The site on this target, a DUF4258 domain-containing protein from Pseudonocardiaceae, posed a problem of mixed chemistry. Exposed leucine and valine side chains on a helix and a nearby strand lay among acidic, amide and basic groups, so a binder had to cover nonpolar surface without leaving polar groups buried and unpaired. The binder was a 123-residue nanobody, numbered sequentially rather than by an antibody scheme. All structures and effects on binding were computed, not measured.

Target sequence: MYSVVTDSEVVSQLKALPADALRSYDDAVLVLELAPWNGRSYNDEKPDCSMRELVFDNGFGTITYLILEDQREVHVLVVQWLG

Starting binder sequence: QVQLQESGGGLVQAGGSLRLSCAASERIFRRFDVGWFRQAPGREREFLAQIRWDGSSTYYAESVKDRTTISRDNAKNTVYLEMNNLNADDTGIYFCAAVGAGPDGGLIAAVYWGQGTQVTVSS

Here is the predicted structure of the unmutated complex.
């Protein structure tokens, strides 16, 4: 299982989420812990890029993250929510 | 509605073994990775083991890897957790979870949990 590391700025972004979106975010974190490579490459021209995106809350939320494979860590860099 | 169902819990003597089952729908079983977790009263949920949807890789928590096996049976759409040399610290509710990025292109996060099955280890 990967360790998920959350940047301090992301903590502020998470505090702004309503409860339902935050529950969907918790599910997305489990995806990152078990299968972080399932997200889409952040750069369309580099499909194996370690910087990736995952969508949550029925498409309303996006997580931008970086996989550090050697450390088995996932660093959450940005959380955006449009609802 | 997609559903996972755990079974095989109950009372087990210390030093004994358990074999838990996680039955999944065909769509979940074919596309989602499955993880096993447990939760003791007053403690946070603990990861135990995971297996990739195609069976190509497994991963175990260090604390249990020496006595734990995760496997899948494609004919029954079922993932198994076997654990040996049980002790009182193994008492808790055991959950399976199916984890994927969804069927529509792998982008949307999706998690499905079972209801859990109680395992109680007596001395």
């Amino acid at each position: 299982m990967y360790s998920v590391v959350t940047d301090s700025e992301v903590v502020s972004q998470l505090k702004a989420l309503p409860a339902d979106a935050l529950r969907s975010y918790d599910d997305a974190v489990l995806v990152l812990e078990l299968a972080p490579w399932n997200g889409r490459s952040y750069n369309d021209e580099k499909p194996d890029c370690s910087m990736r995106e995952l969508v949550f809350d029925n498409g309303f939320g996006t997580i931008t993250y970086l996989i550090l494979e050697d450390q088995r860590e996932v660093h959450v860099l940005v959380v955006q929510w449009l609802g | 509605q997609v559903q996972l169902q755990e079974s095989g819990g109950g009372l087990v003597q210390a030093g004994g073994s358990l074999r838990l089952s996680c039955a999944a729908s065909e769509r979940i079983f074919r596309r989602f990775d499955v993880g096993w977790f447990r939760q003791a009263p007053g403690r946070e949920r603990e990861f135990l083991a995971q297996i990739r949807w195609d069976g190509s890789s497994t991963y175990y928590a260090e604390s249990v890897k020496d006595r734990t096996t995760i496997s899948r049976d494609n004919a029954k759409n079922t993932v198994y957790l076997e654990m040996n040399n049980l002790n009182a610290d193994d008492t808790g509710i055991y959950f399976c979870a199916a984890v994927g990025a969804g069927p529509d292109g792998g982008l949307i996060a999706a998690v499905y949990w079972g209801q859990g099955t109680q395992v109680t280890v007596s001395s």

In the starting model, binder framework residues F37, F47 and W113 and CDR3 residues V99 and V111 covered the target helix around L30 and L34. Binder Q50 hydrogen-bonded to the backbone of target L34, while binder I108 and A109 met the target strand at V55. Each step edited the reference, meaning the best binder up to that point.

R30S+G102D was evaluated first, and the predicted effect on binding was strongly favorable. Neither position, in CDR1 and CDR3 respectively, touched the target steadily before or after. Elsewhere, binder D33 gained target A35 and binder I108 gained target F56, while binder F47 lost target L34. The benefit may have come indirectly from loop shape or lower net charge, but the contacts did not settle this. Both edits were carried forward.

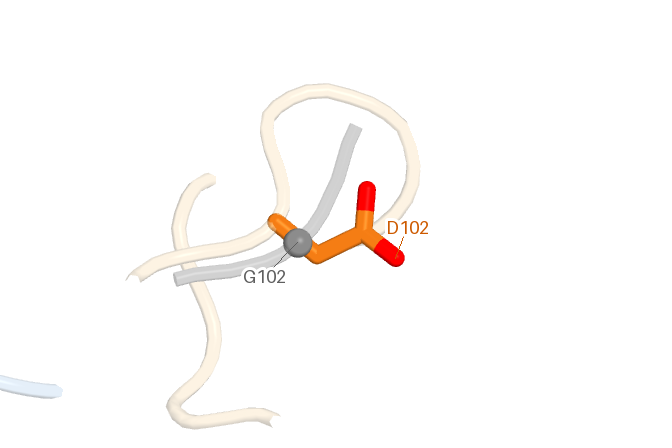
Binder G102D, with no target residue near enough to draw; close-ups show old side chains in gray, new ones in orange and target residues in blue. In every panel, a dashed line is a polar contact in that particular model; the description keeps to bonds found in a majority of the models.

Under P103K+V111A, the modelled interface became much weaker. The binder took a different pose, in which K103 met target W37, although the proline had made no steady contact. Position 111 moved from target D27 and L30 to target L66 and L77. Losing proline's rigidity may have loosened CDR3, but neither edit was isolated.

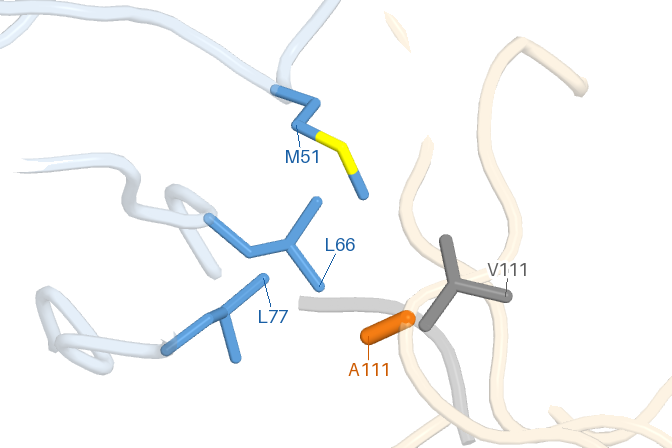
Binder V111A with target M51, L66 and L77, the earlier binder superposed on the variant's pose.

D104E+I108H, when placed in the reference, shifted predicted binding very unfavorably. No reliable pose emerged. In CDR3, D104 had lacked a steady contact, whereas I108 had rested against target V55, F56 and N58. A polar imidazole plausibly suited that largely nonpolar patch less well than isoleucine.

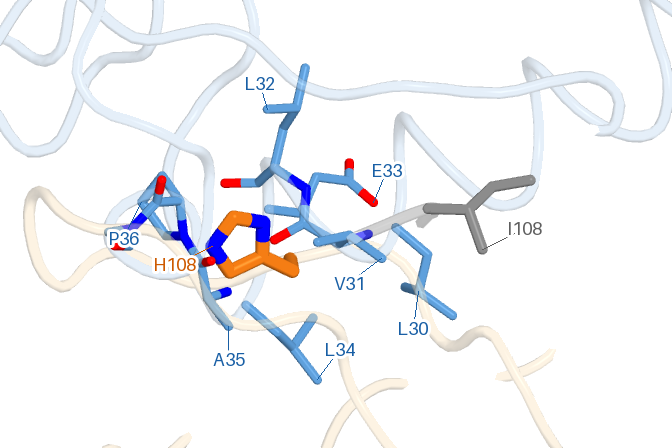
Binder I108H, superposed on the earlier pose, with target L30 through W37.

Y59E+V99L was predicted to give a much looser binder. Binder Y59 in CDR2 had lain against target M1 and R72, and binder V99 against target L30, V31 and L34. The variant could not be placed with confidence. Leucine kept the hydrophobic character, but its extra length may have crowded the helix.

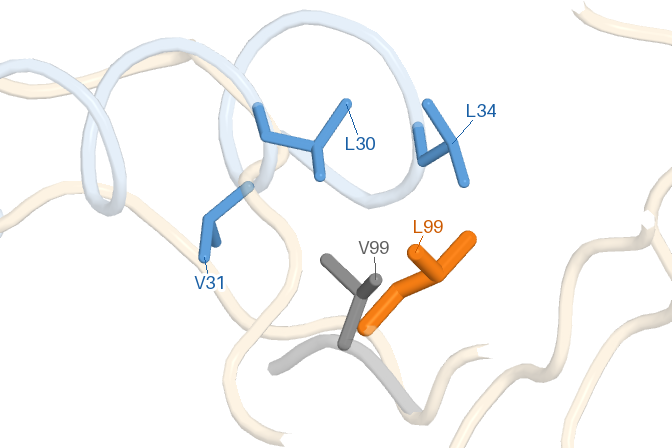
Binder V99L, superposed on the earlier pose, with target L30, V31 and L34.

Far weaker binding was computed for W53F+A101D. Binder W53 in CDR2 had only grazed target N38, against which binder A101 had packed. The variant's pose was uncertain, though a carboxylate replacing a methyl group at the interface could carry a desolvation cost.

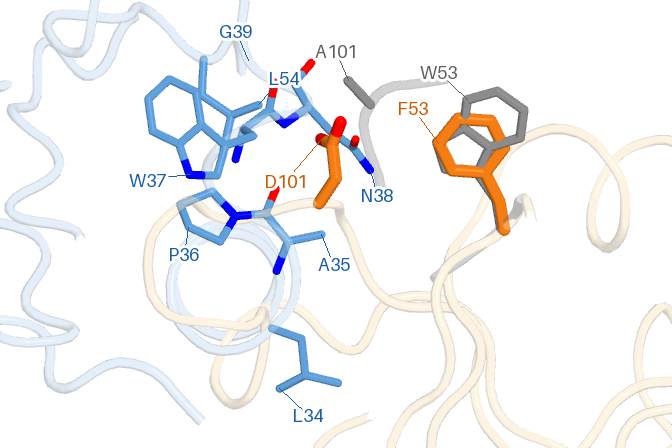
Binder W53F+A101D, superposed on the earlier pose, with target L34 through G39 and L54.

The W53Y+I108M variant was a much worse predicted binder than the reference. It had no dependable binding geometry. Tyrosine kept an aromatic ring at the marginal contact with target N38, and methionine kept a nonpolar chain at position 108. Hydrophobicity alone therefore may not have been enough beside target V55.

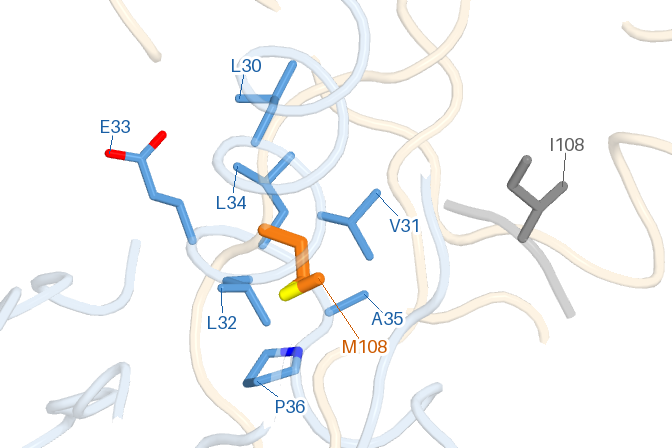
Binder I108M, superposed on the earlier pose, with target L30 through P36.

For V99I+G100V, the computed call was strongly unfavorable. Both edits added bulk where CDR3 crossed the target helix: V99 had been seated on it, and G100 had brushed target V31 and N38. No trustworthy complex formed, perhaps because space was short or the loop needed glycine's backbone freedom.

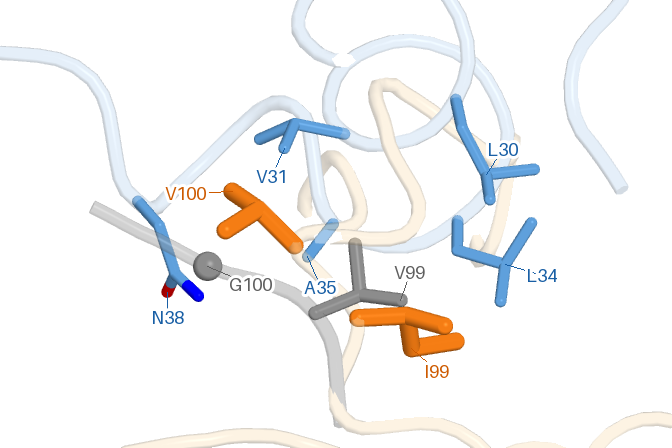
Binder V99I+G100V, superposed on the earlier pose, with target L30, V31, L34, A35 and N38.

With Y59K+I108S, the predicted interface weakened greatly. The pose was unresolved. Lysine put a positive charge at a position that had faced target R72, while serine removed most of the hydrocarbon that had covered target V55 and F56. Either could have contributed.

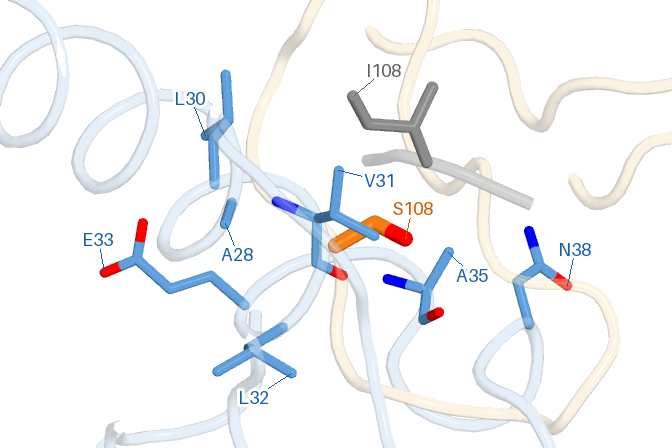
Binder I108S, superposed on the earlier pose, with target A28, L30 through E33, A35 and N38.

Introducing D33N+G100S moved computed binding sharply downward. Binder D33 in CDR1 had contacted target A35, and asparagine preserved its size while removing its charge. Serine added a small side chain near target V31 and N38. No confident placement remained, suggesting little tolerance at one or both positions.

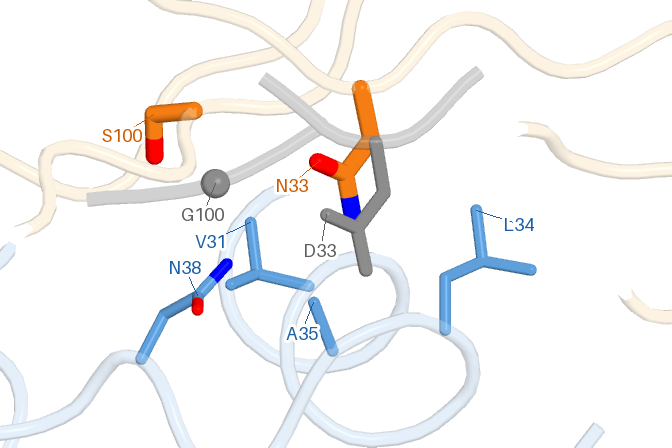
Binder D33N+G100S with target V31, L34, A35 and N38.

Q50I+G100F was likely a far looser binder, according to the prediction. Isoleucine could not reproduce the hydrogen bond from binder Q50 in CDR2 to the target L34 backbone, and phenylalanine put a large ring where glycine had sat close to the helix. The model offered no credible pose to separate these effects.

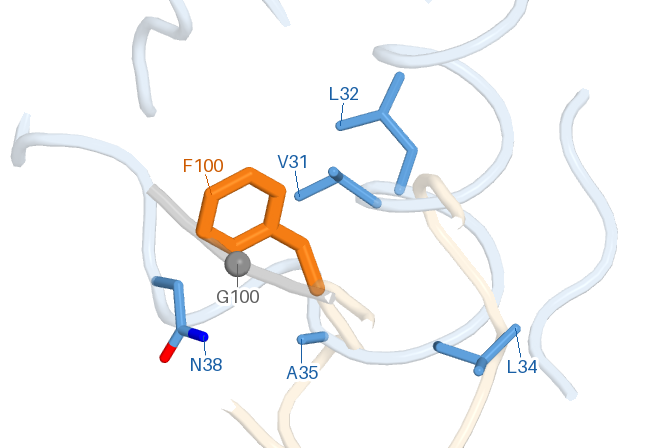
Binder G100F, superposed on the earlier pose, with target V31, L32, L34, A35 and N38.

Essentially unaltered binding was computed for Q50T+Y59G. Binder T50 lost the hydrogen bond and only skimmed target L34, and binder G59 gave up target M1 and R72. Binder F47 regained target L34, possibly compensating. The original CDR2 contacts thus appeared dispensable, which made G100F the likelier liability in the preceding step. The reference was retained.

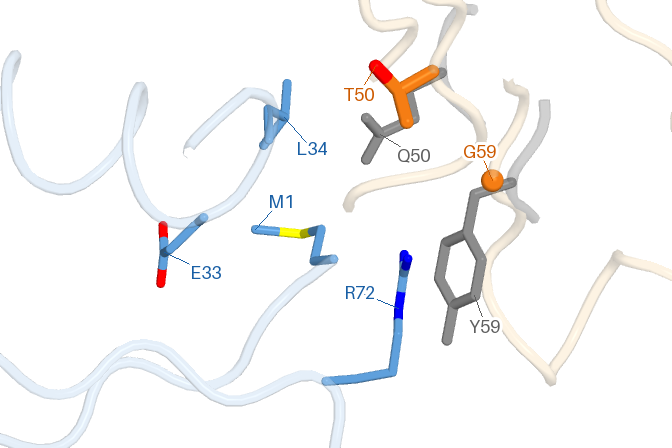
Binder Q50T+Y59G with target M1, E33, L34 and R72.

As a binder, V99S+L107E was predicted to be much worse than the reference. Serine put a hydroxyl where valine had covered target L30, V31 and L34, and glutamate charged a CDR3 position that had lightly touched target L54 and V55. Both were plausibly too polar for these surfaces, although the pose was too uncertain to confirm it.

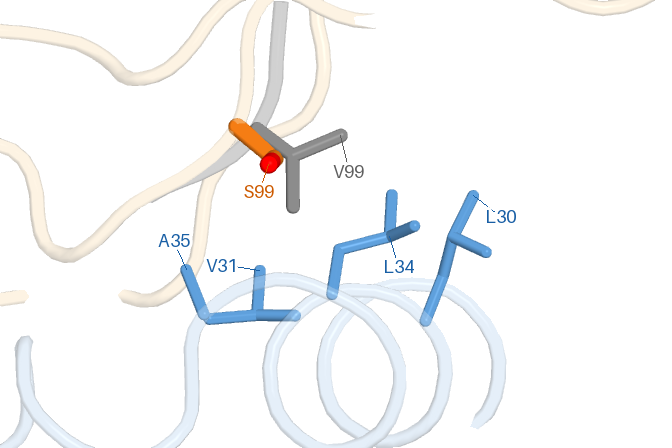
Binder V99S with target L30, V31, L34 and A35.

Evaluation of Y59H+A110G returned a strongly unfavorable prediction. Histidine replaced the ring beside target M1 and R72, and glycine removed a methyl group that had just reached target V31. No well-defined complex resulted. Because the tyrosine had seemed dispensable, added CDR3 flexibility was a possible cause, though an untested one.

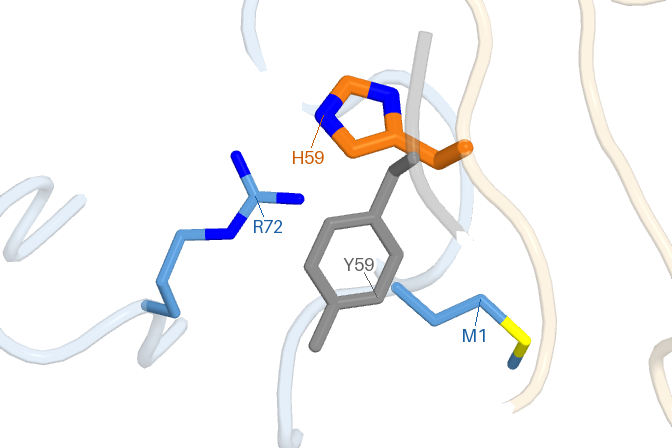
Binder Y59H with target M1 and R72.

Under A101R+I108Y, the interface was predicted to become far weaker. Arginine replaced the small contact with target N38, and tyrosine replaced the branched chain on target V55, F56 and N58. Both larger residues may have been hard to accommodate, and the binder's position was left in doubt.

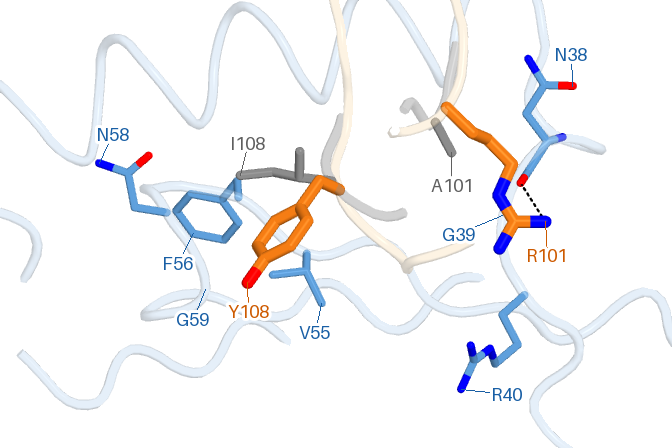
Binder A101R+I108Y with target N38, G39, R40, V55, F56, N58 and G59.

I28T+V111A, when placed in the reference, shifted predicted binding favorably. Binder position 28 in CDR1 made no steady contact with either side chain, and A111 kept valine's contacts with target D27 and L30. Binder F37, F47 and L107 gained target M1, L34 and R40, respectively, while binder I108 lost target F56 and binder A109 lost target L54. The smaller alanine may have let the binder settle differently, though the gain belonged to the pair. Its tolerance here pointed to P103K as the likelier problem in the earlier pairing. Both edits entered the reference.

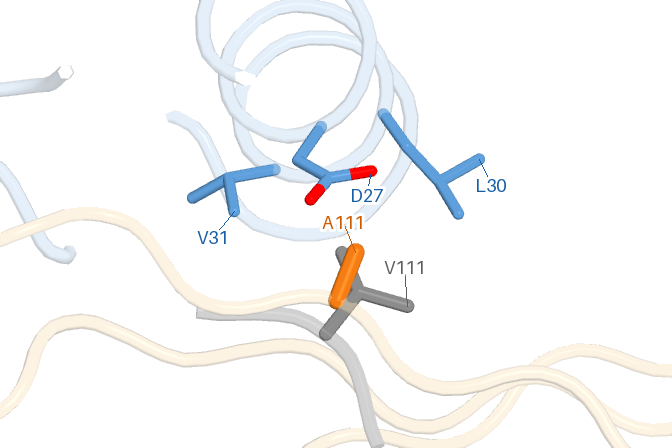
Binder V111A with target D27, L30 and V31.

G35P+Y59D was predicted to bind far more loosely than this reference. Binder D59 replaced tyrosine's packing with a salt bridge to target R72 and a hydrogen bond to the target M1 backbone. Binder P35 in CDR1 pressed on target L34, which glycine had scarcely reached, and binder A109 recovered target L54. However, binder F37 lost target L34, binder D33 lost target A35, and binder Q50 lost a hydrogen bond to the target M1 backbone. Proline may have disturbed the helix-binding face by more than the new polar contacts could offset.

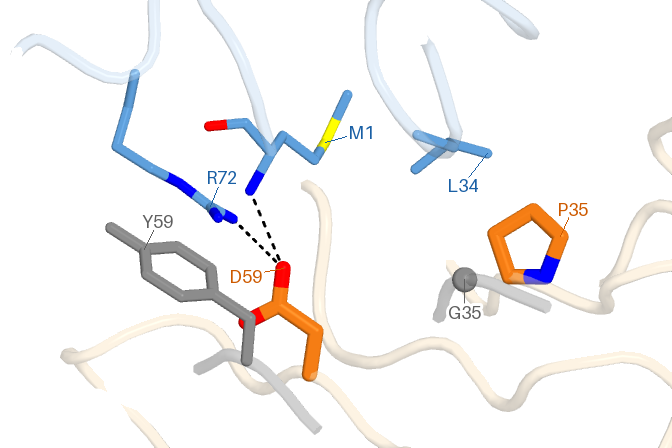
Binder G35P+Y59D with target M1, L34 and R72.

The calculation for A110W+A111Y gave much weaker binding. Large aromatics replaced two CDR3 alanines, one just touching target V31 and the other lying on target D27 and L30. No reliable arrangement was found, consistent with too little room along the helix.

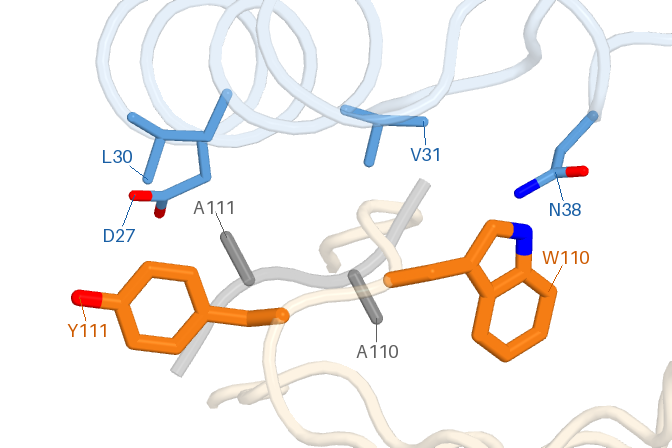
Binder A110W+A111Y with target D27, L30, V31 and N38.

The D33I+I108V variant was a far poorer binder in the model. Binder I33 added target L34 to its contact with target A35, and the binder A101 backbone gained a hydrogen bond to target N38. The shorter V108 kept target V55 but lost target N58. Binder Q50 and Y59 also lost their links to target M1, and binder A111 lost target L30. These scattered losses suggested a poorer overall fit.

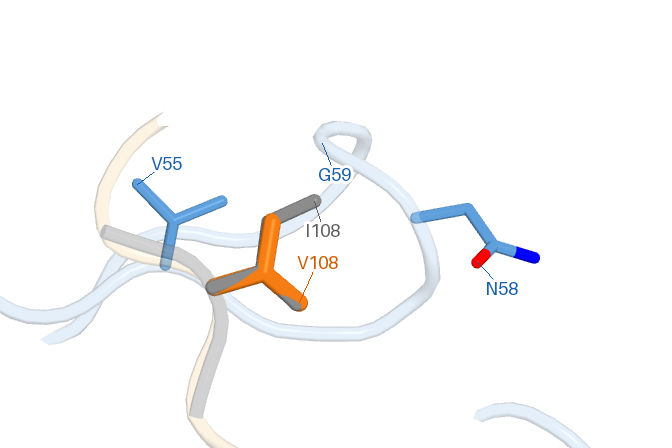
Binder I108V with target V55, N58 and G59.

For D33M+A101N, the predicted effect was strongly unfavorable. Methionine replaced the aspartate beside target A35, and asparagine enlarged the side chain facing target N38. Two amides could in principle have hydrogen-bonded, but no dependable pose showed such a pairing or explained the loss.

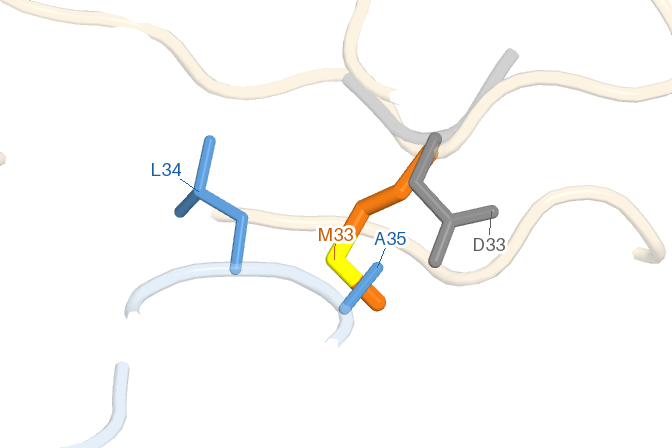
Binder D33M with target L34 and A35.

The best design overall was I28T+R30S+G102D+V111A. It was predicted to bind far better than the start, with moderate confidence in its modelled interface.

Final binder sequence: QVQLQESGGGLVQAGGSLRLSCAASERTFSRFDVGWFRQAPGREREFLAQIRWDGSSTYYAESVKDRTTISRDNAKNTVYLEMNNLNADDTGIYFCAAVGADPDGGLIAAAYWGQGTQVTVSS

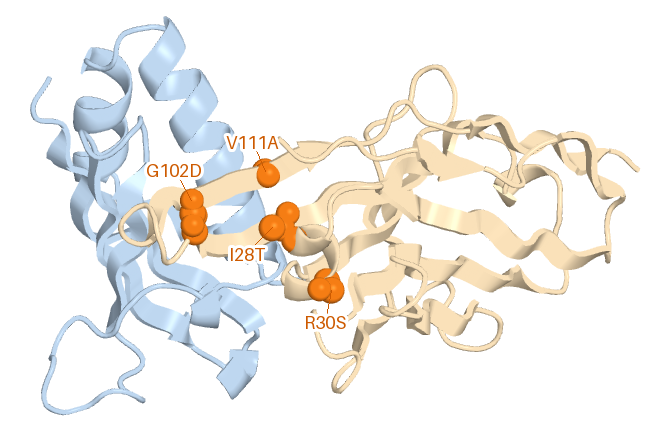
The whole final complex, with the target in pale blue, the binder in pale orange and side chains differing from the start as orange spheres.

The predictions favored a close-fitting nonpolar face against target L30, V31 and L34, supplied by binder aromatics F37, F47 and W113, valine at 99 and alanines at 109 and 111. At the target strand, they favored backbone hydrogen bonds from binder L107 and A109 to target V55, with binder I108 covering target V55 and N58. Binder Q50 and Y59 contacted target M1, L34 and R72 but could be trimmed together at no evident cost, and a salt bridge to target R72 did not ensure improvement. Both favorable steps included polar replacements outside the direct contacts.

The predictions argued for keeping binder D33, G35, G100, A101, P103 and A110, and against adding bulk along the helix, putting polar groups on the nonpolar patches or replacing binder V99 or I108, even conservatively. Because edits always came in pairs, these preferences remained inferences about the individual positions.